The target is a starch-binding module 26 domain-containing protein from Ruminococcus.

Target sequence: MGGNNRYVYTIYGVNNPRVIFNNNTTDPATRQQHPGINQPGIEITEDEMWIVNETVYSQKPQGITVHFYRPSNWEYWDTRIYFYEDNNILMSWPGTLMNSQMDDNWLSYTIYGVDNPKVIFNDSKNKQIPSVLQPGHLVTQDVWFKDNTWTIYELD

Starting minibinder sequence: MKSFRELIKEMEKEFGVDLKNLMPSESEGGNPNRPPKTKEELNSLVTLFAIRLHESKSVSEETKQKVLARLQEYMDAFEEEQAEKEKKQ

This is the structural model for those sequences.
Amino acid sequence: MGGNNRYVYTIYGVNNPRVIFNNNTTDPATRQQHPGINQPGIEITEDEMWIVNETVYSQKPQGITVHFYRPSNWEYWDTRIYFYEDNNILMSWPGTLMNSQMDDNWLSYTIYGVDNPKVIFNDSKNKQIPSVLQPGHLVTQDVWFKDNTWTIYELD
Amino acid sequence: MKSFRELIKEMEKEFGVDLKNLMPSESEGGNPNRPPKTKEELNSLVTLFAIRLHESKSVSEETKQKVLARLQEYMDAFEEEQAEKEKKQ
Repeated sequence: MGGNNRYVYTIYGVNNPRVIFNNNTTDPATRQQHPGINQPGIEITEDEMWIVNETVYSQKPQGITVHFYRPSNWEYWDTRIYFYEDNNILMSWPGTLMNSQMDDNWLSYTIYGVDNPKVIFNDSKNKQIPSVLQPGHLVTQDVWFKDNTWTIYELD
Repeated sequence: MKSFRELIKEMEKEFGVDLKNLMPSESEGGNPNRPPKTKEELNSLVTLFAIRLHESKSVSEETKQKVLARLQEYMDAFEEEQAEKEKKQ
């Protein structure tokens, strides 16, 4: 249920489609769409296009995947990642659930569109890593955290 | 105990620094205008403030350390108050 959600849709029989995304509500106070009202839809000009955080890519965007081995007293359904870059608000505390679909203990989350995120893991309650008064941990490439150790595997 | 906003105002006066732009809003996981009710609420307020404090370019490192020390005292006071409530029950 948590983690990054990916949706795939294939368009047939149209040469130059344009698409609009929305949150499927008619209430003006809560309705969201991208592109905004009175803007043209996103032009689909390639066989495969990717849309992440309202940004359109012609190739699968590179993300930073954070792997977290949850402490045994953190339930996987409560384990979240919060990330930020500088003073930018990117999400509300305590962040979003990490992906447990592949493994209940090694959780993951892929951050897109952020070059130098700092991350904080938490249990949706009162525990977090790094601890409350510490800054988040800087992550600039795929990383594995287990037992207070951050591991990266660099390509030669 | 005092509210998180009262704590920040005291630190601004004591340290001669403006910390208003670092305050979490009520929609961000805790109410800064009253004493926190739970450890979760306390941690959300302090975590968001501390994140912004660490990222601030307008607050000197010396002042950041003073503010962080005061935040630790506030967290300790919350724990002490919770322990006293458990003894009286």

All structures and binding outcomes here come from computational prediction rather than measurement.

Problem: What does S44D, in the binder's second helix, do to the starting design?

Solution: Computed binding goes down. Ser44 rests against the target's Trp93, and Asp44 keeps that contact while adding a hydrogen bond to it. The bond may not repay the cost of stripping water from a charged group beside an aromatic ring.

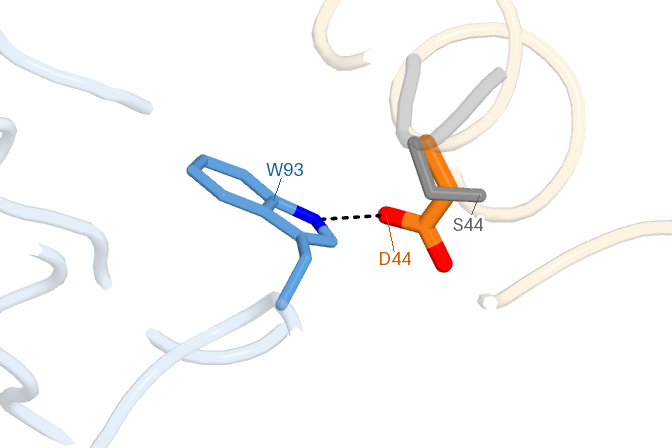
S44D beside the target's Trp93, with the old side chain gray, the new one orange and target residues blue. Dashes in these pictures mark polar contacts in a single prediction; the text counts only contacts that most of the models share.

Problem: How does the starting design respond to E40D, in the same helix?

Solution: The mutation is expected to reduce affinity. Both acids touch the target's Lys125, but binder Asn43 loses contact with target Val132. The shorter side chain may subtly shift how the helix sits.

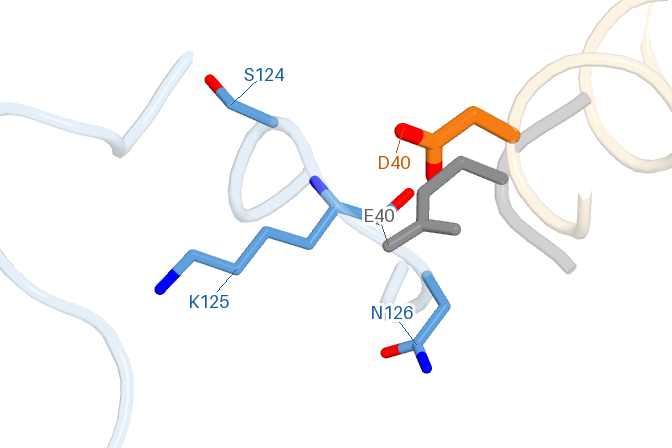
E40D with the target's Ser124, Lys125 and Asn126.

Problem: What follows from T47L, also in the second helix?

Solution: The calculation disfavors it. Thr47 lies against the target's Trp93 and hydrogen-bonds to its Gln128. Leucine keeps Trp93 and reaches Val132, but cannot make that bond. Despite gains farther along the helix, binder residues 39, 40 and 43 lose interactions with target Lys125 and Asn126, suggesting that the extra bulk displaces this end.

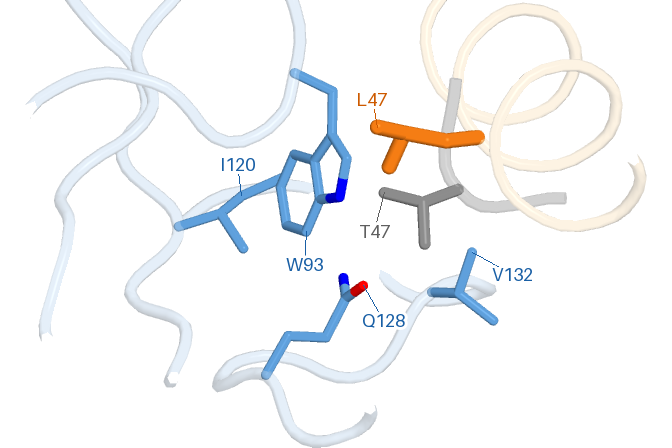
T47L among the target's Trp93, Ile120, Gln128 and Val132.

Problem: How does S44A fare?

Solution: It is predicted to improve binding, and this variant becomes the working design. Alanine only grazes the target's Trp93, and binder Ile51 loses touch with target Tyr82 and Ile120, so added contact is not the explanation. Alanine may help by stabilizing the helix and removing a polar group from beside the ring.

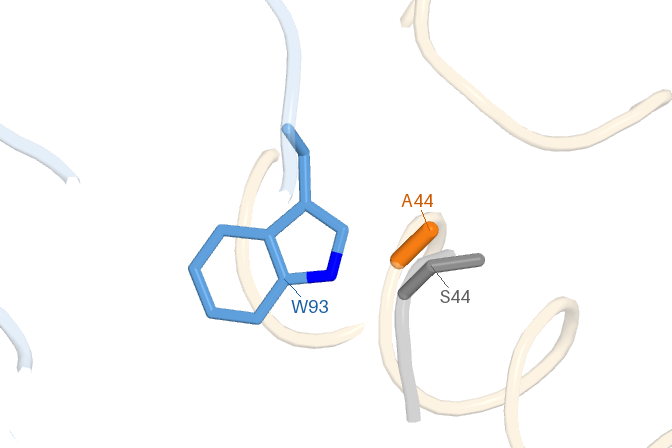
S44A next to the target's Trp93.

Problem: What happens when the working design takes E55S, farther along the second helix?

Solution: Computed binding goes down. Glu55 lies against the target's Tyr84 and Asp86 and forms a salt bridge with its Lys118. Serine retains only the Asp86 contact. Losing the bridge apparently outweighs any relief from having two acids close together.

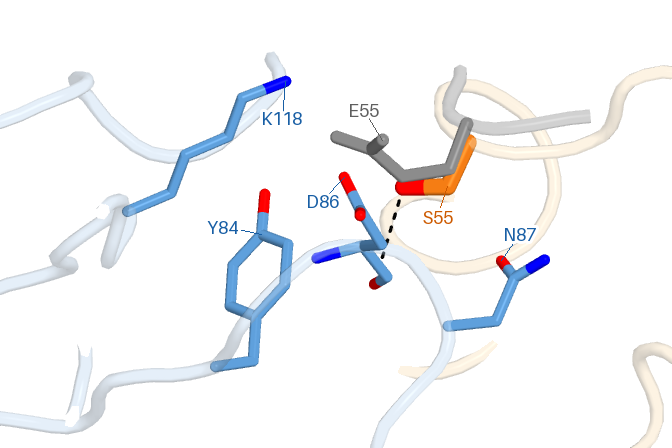
E55S with the target's Tyr84, Asp86, Asn87 and Lys118.

Problem: What is the effect of A77Q, in the binder's third helix?

Solution: Predicted binding is essentially unchanged, and Ala77 stays. Neither residue makes lasting contact with the target, which probably explains the indifference.

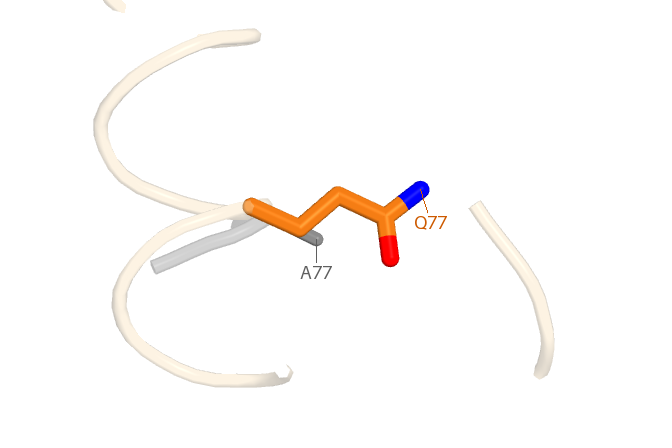
A77Q, with no target residue near enough to draw.

Problem: How does the charge reversal K39E, in the second helix, affect the working design?

Solution: It is predicted to impair binding. Lys39 touches the target's Asn126, and glutamate keeps that contact and adds a hydrogen bond. The contacts do not explain the decline, though a negative charge may be less welcome near the acidic binder residue Glu40.

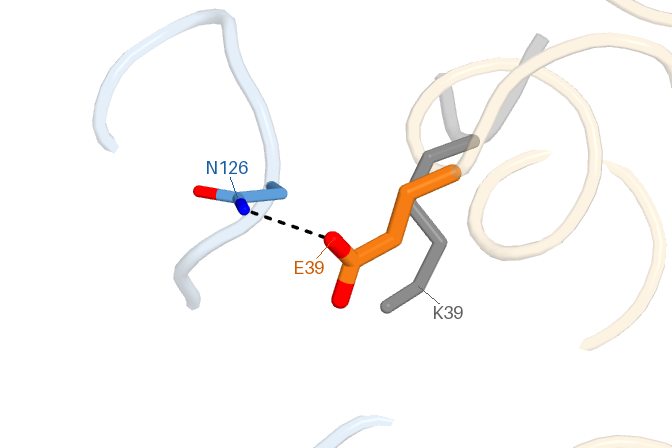
K39E beside the target's Asn126.

Problem: What does N43V, one helical turn along, do?

Solution: Computed binding holds about level, so Asn43 is retained. Asparagine hydrogen-bonds to the backbone of the target's Asn126 and touches its Val132. Valine gives up the bond but sits against both residues, so compact nonpolar packing seems able to compensate.

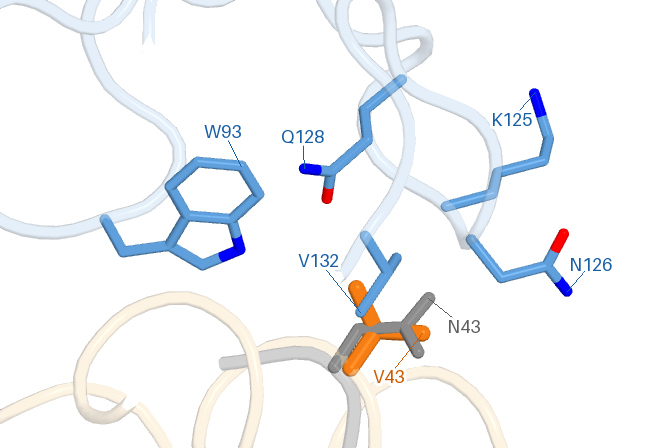
N43V with the target's Asn126, Gln128 and Val132.

Problem: How does I51M, in the second helix, compare with the working design?

Solution: This variant is expected to reduce affinity. Ile51 contacts the target's Tyr84, while methionine reaches both Tyr84 and Tyr82. The wider reach brings no benefit, perhaps because a flexible chain pays more to be held still than rigid, branched isoleucine does.

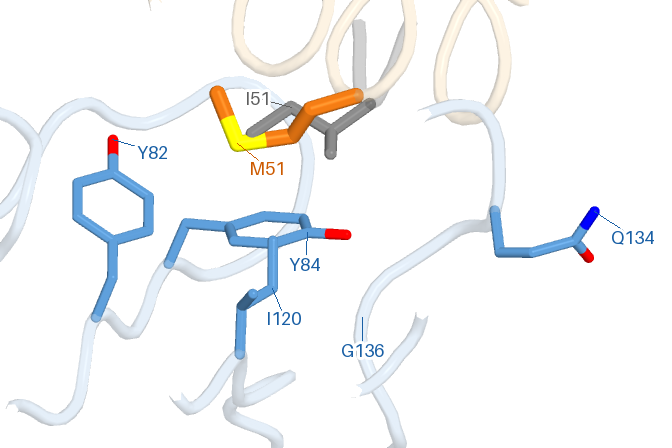
I51M among the target's Tyr82, Tyr84 and Ile120.

Problem: What about A50M, at the neighboring position?

Solution: Computed binding goes down sharply. Both alanine and methionine meet the target's Leu133, which binder Leu68, Leu71, Gln72 and Met75 also surround. Methionine finds no new partner and probably crowds a space that Leu133 already fills.

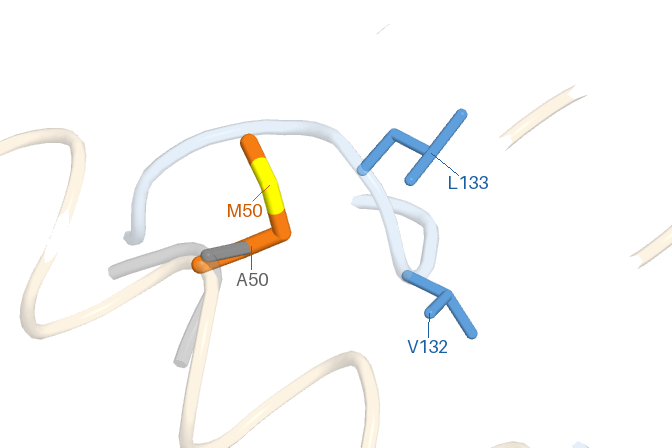
A50M with the target's Val132 and Leu133.

Problem: How does the working design respond to E55M?

Solution: The mutation is disfavored by the calculation. Methionine keeps the target's Tyr84 and Asp86 and adds Asn87 and Ile89, but cannot form the salt bridge to Lys118. Broader packing appears to be a poor substitute for that charge pair.

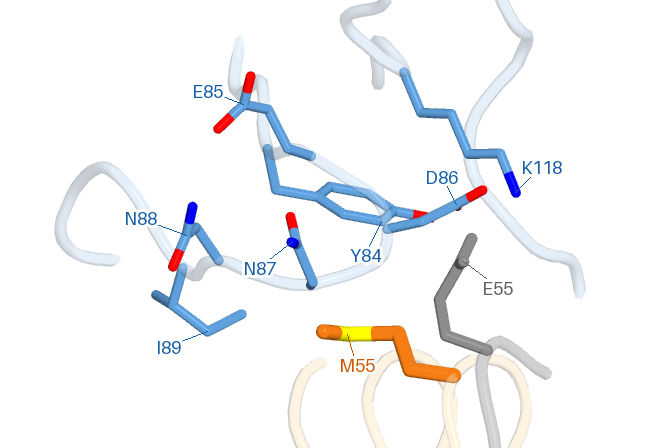
E55M with the target's Tyr84, Asp86, Asn87, Ile89 and Lys118.

Problem: What does L48I, a swap of isomers in the second helix, do?

Solution: It is predicted to impair binding. Either side chain rests on the target's Trp93, and binder Ile51 even regains target Tyr82 and Ile120. The contacts leave the result unexplained, although branching next to the backbone could suit this helical site less well.

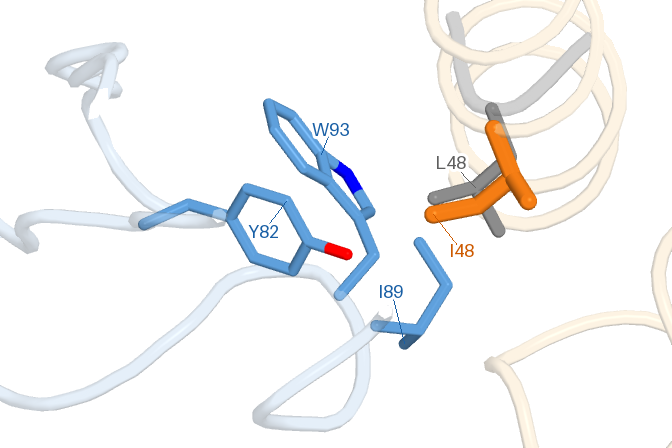
L48I near the target's Tyr82, Ile89 and Trp93.

Problem: What is the outcome of N43F?

Solution: A large reduction in affinity is expected. Phenylalanine touches the target's Asn126 and Val132 but loses asparagine's hydrogen bond to the Asn126 backbone. Valine lost that bond too without a predicted penalty, so the ring's bulk is the likelier cause.

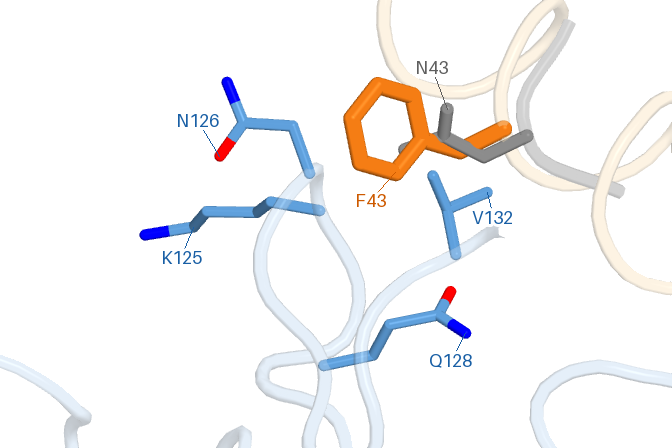
N43F with the target's Lys125, Asn126, Gln128 and Val132.

Problem: How does E55A fare?

Solution: Computed binding goes down steeply. Alanine touches only the target's Asn87, giving up Tyr84, Asp86 and the salt bridge to Lys118. With neither charge nor reach, it probably has little to offer this polar patch.

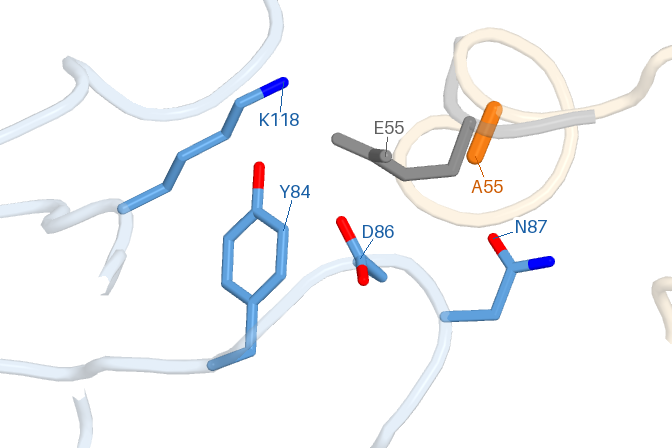
E55A with the target's Tyr84, Asp86, Asn87 and Lys118.

Problem: What follows from the charge reversal E55R?

Solution: The calculation strongly disfavors it. Arginine lies against the target's Tyr84, Asp86 and Ile89 and hydrogen-bonds to the backbone of Glu85 and Asp86. However, the salt bridge is gone and a positive charge now sits near target Lys118, which plausibly outweighs those gains.

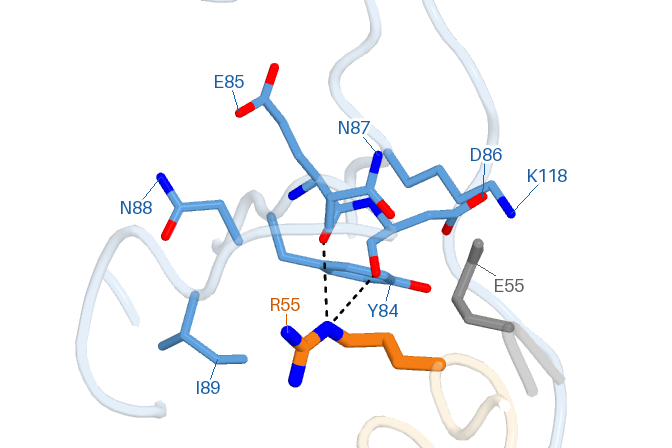
E55R with the target's Tyr84, Glu85, Asp86, Ile89 and Lys118.

Problem: What does L45V, in the second helix, do to the working design?

Solution: It is expected to enhance affinity, and the variant, carrying S44A and L45V, becomes the working design. Neither leucine nor valine touches the target consistently. However, Glu28 in a binder loop now meets target Ile89 and forms a backbone-to-backbone hydrogen bond with Trp93. The smaller residue may let that loop settle against the target.

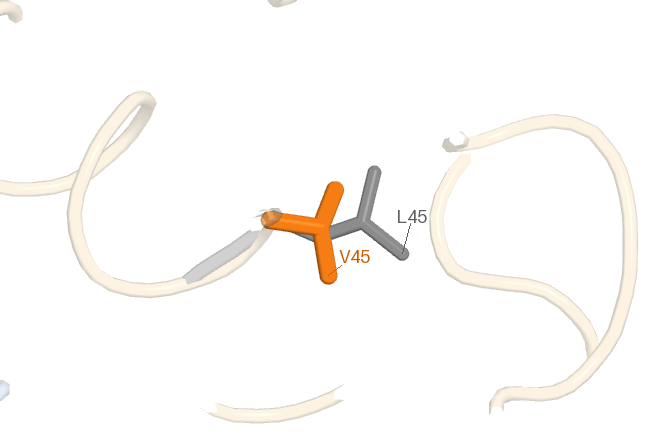
L45V, with no target residue near enough to draw.

Problem: How does E55D compare with this working design?

Solution: Predicted binding stays about the same, and Glu55 is kept. Aspartate gives up the packing against the target's Tyr84 and Asp86 but preserves the salt bridge to Lys118. Every replacement that lost the bridge was disfavored, which points to negative charge as this position's main contribution.

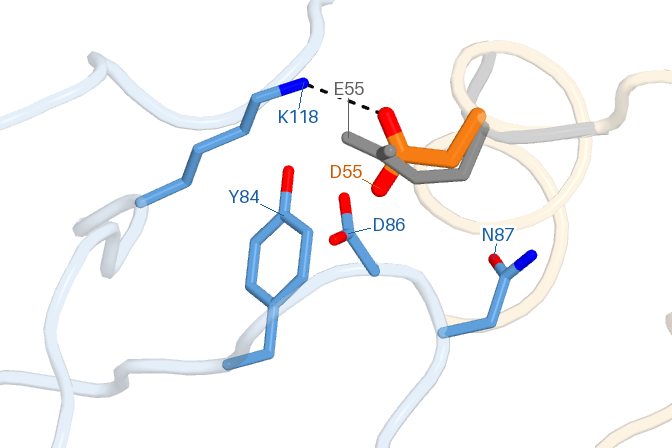
E55D with the target's Tyr84, Asp86, Asn87 and Lys118.

Problem: What is the effect of N43E?

Solution: Computed binding goes down. Glutamate touches the target's Asn126 and Val132, but cannot donate asparagine's hydrogen bond to the Asn126 backbone. Taken with valine and phenylalanine, this suggests that the site prefers a compact, uncharged residue.

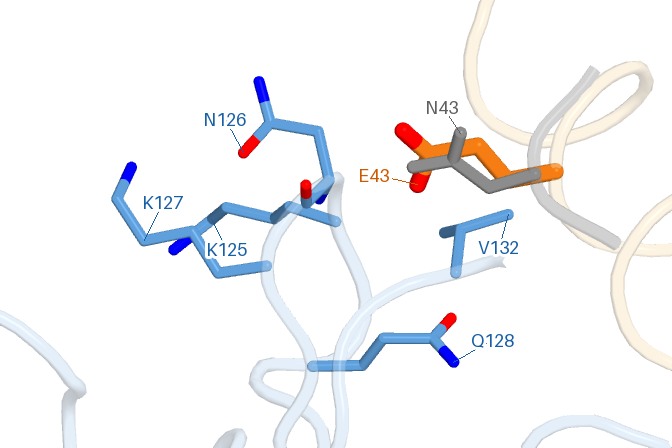
N43E with the target's Lys125, Asn126, Lys127, Gln128 and Val132.

The best design overall carries S44A and L45V. Its predicted binding is far better than that of the starting design, and its interface is modelled with confidence.

Final sequence: MKSFRELIKEMEKEFGVDLKNLMPSESEGGNPNRPPKTKEELNAVVTLFAIRLHESKSVSEETKQKVLARLQEYMDAFEEEQAEKEKKQ

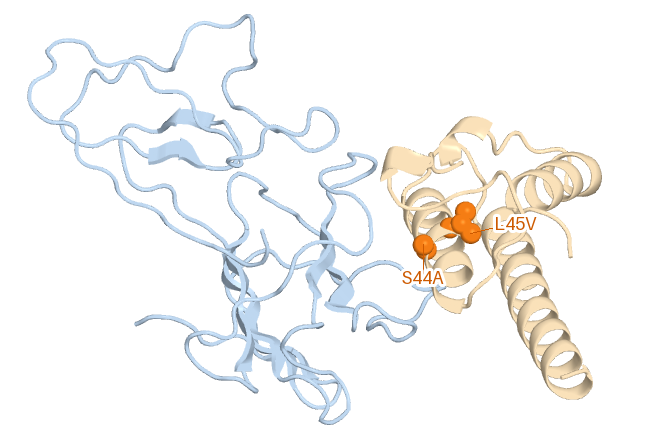
The final complex, with the target pale blue, the binder pale orange and the side chains that differ from the start as orange spheres.

The predictions favor a binder whose second helix lies across the target's Trp93, Tyr82, Tyr84, Val132 and Leu133. Around Trp93, they prefer alanine at binder position 44, leucine at 48 and threonine at 47, where the hydroxyl also bonds to target Gln128. Isoleucine at 51 suits the tyrosines. Position 50 is best kept small beside target Leu133, which the third helix also covers and whose backbone hydrogen-bonds to binder His54.

At the polar edges, the calculations favor an acid at binder position 55 to pair with target Lys118, and asparagine or valine at 43 beside target Asn126, with Lys39 and Glu40 retained. Valine at 45 appears to help indirectly, by bringing the binder's Glu28 loop into contact.

The changes predicted to cost most are added bulk at 43 or 50 and alanine or arginine at 55. New acids at 39, 43 or 44 are also disfavored. In these models, an extra contact or hydrogen bond seldom makes up for a side chain of unsuitable size or charge.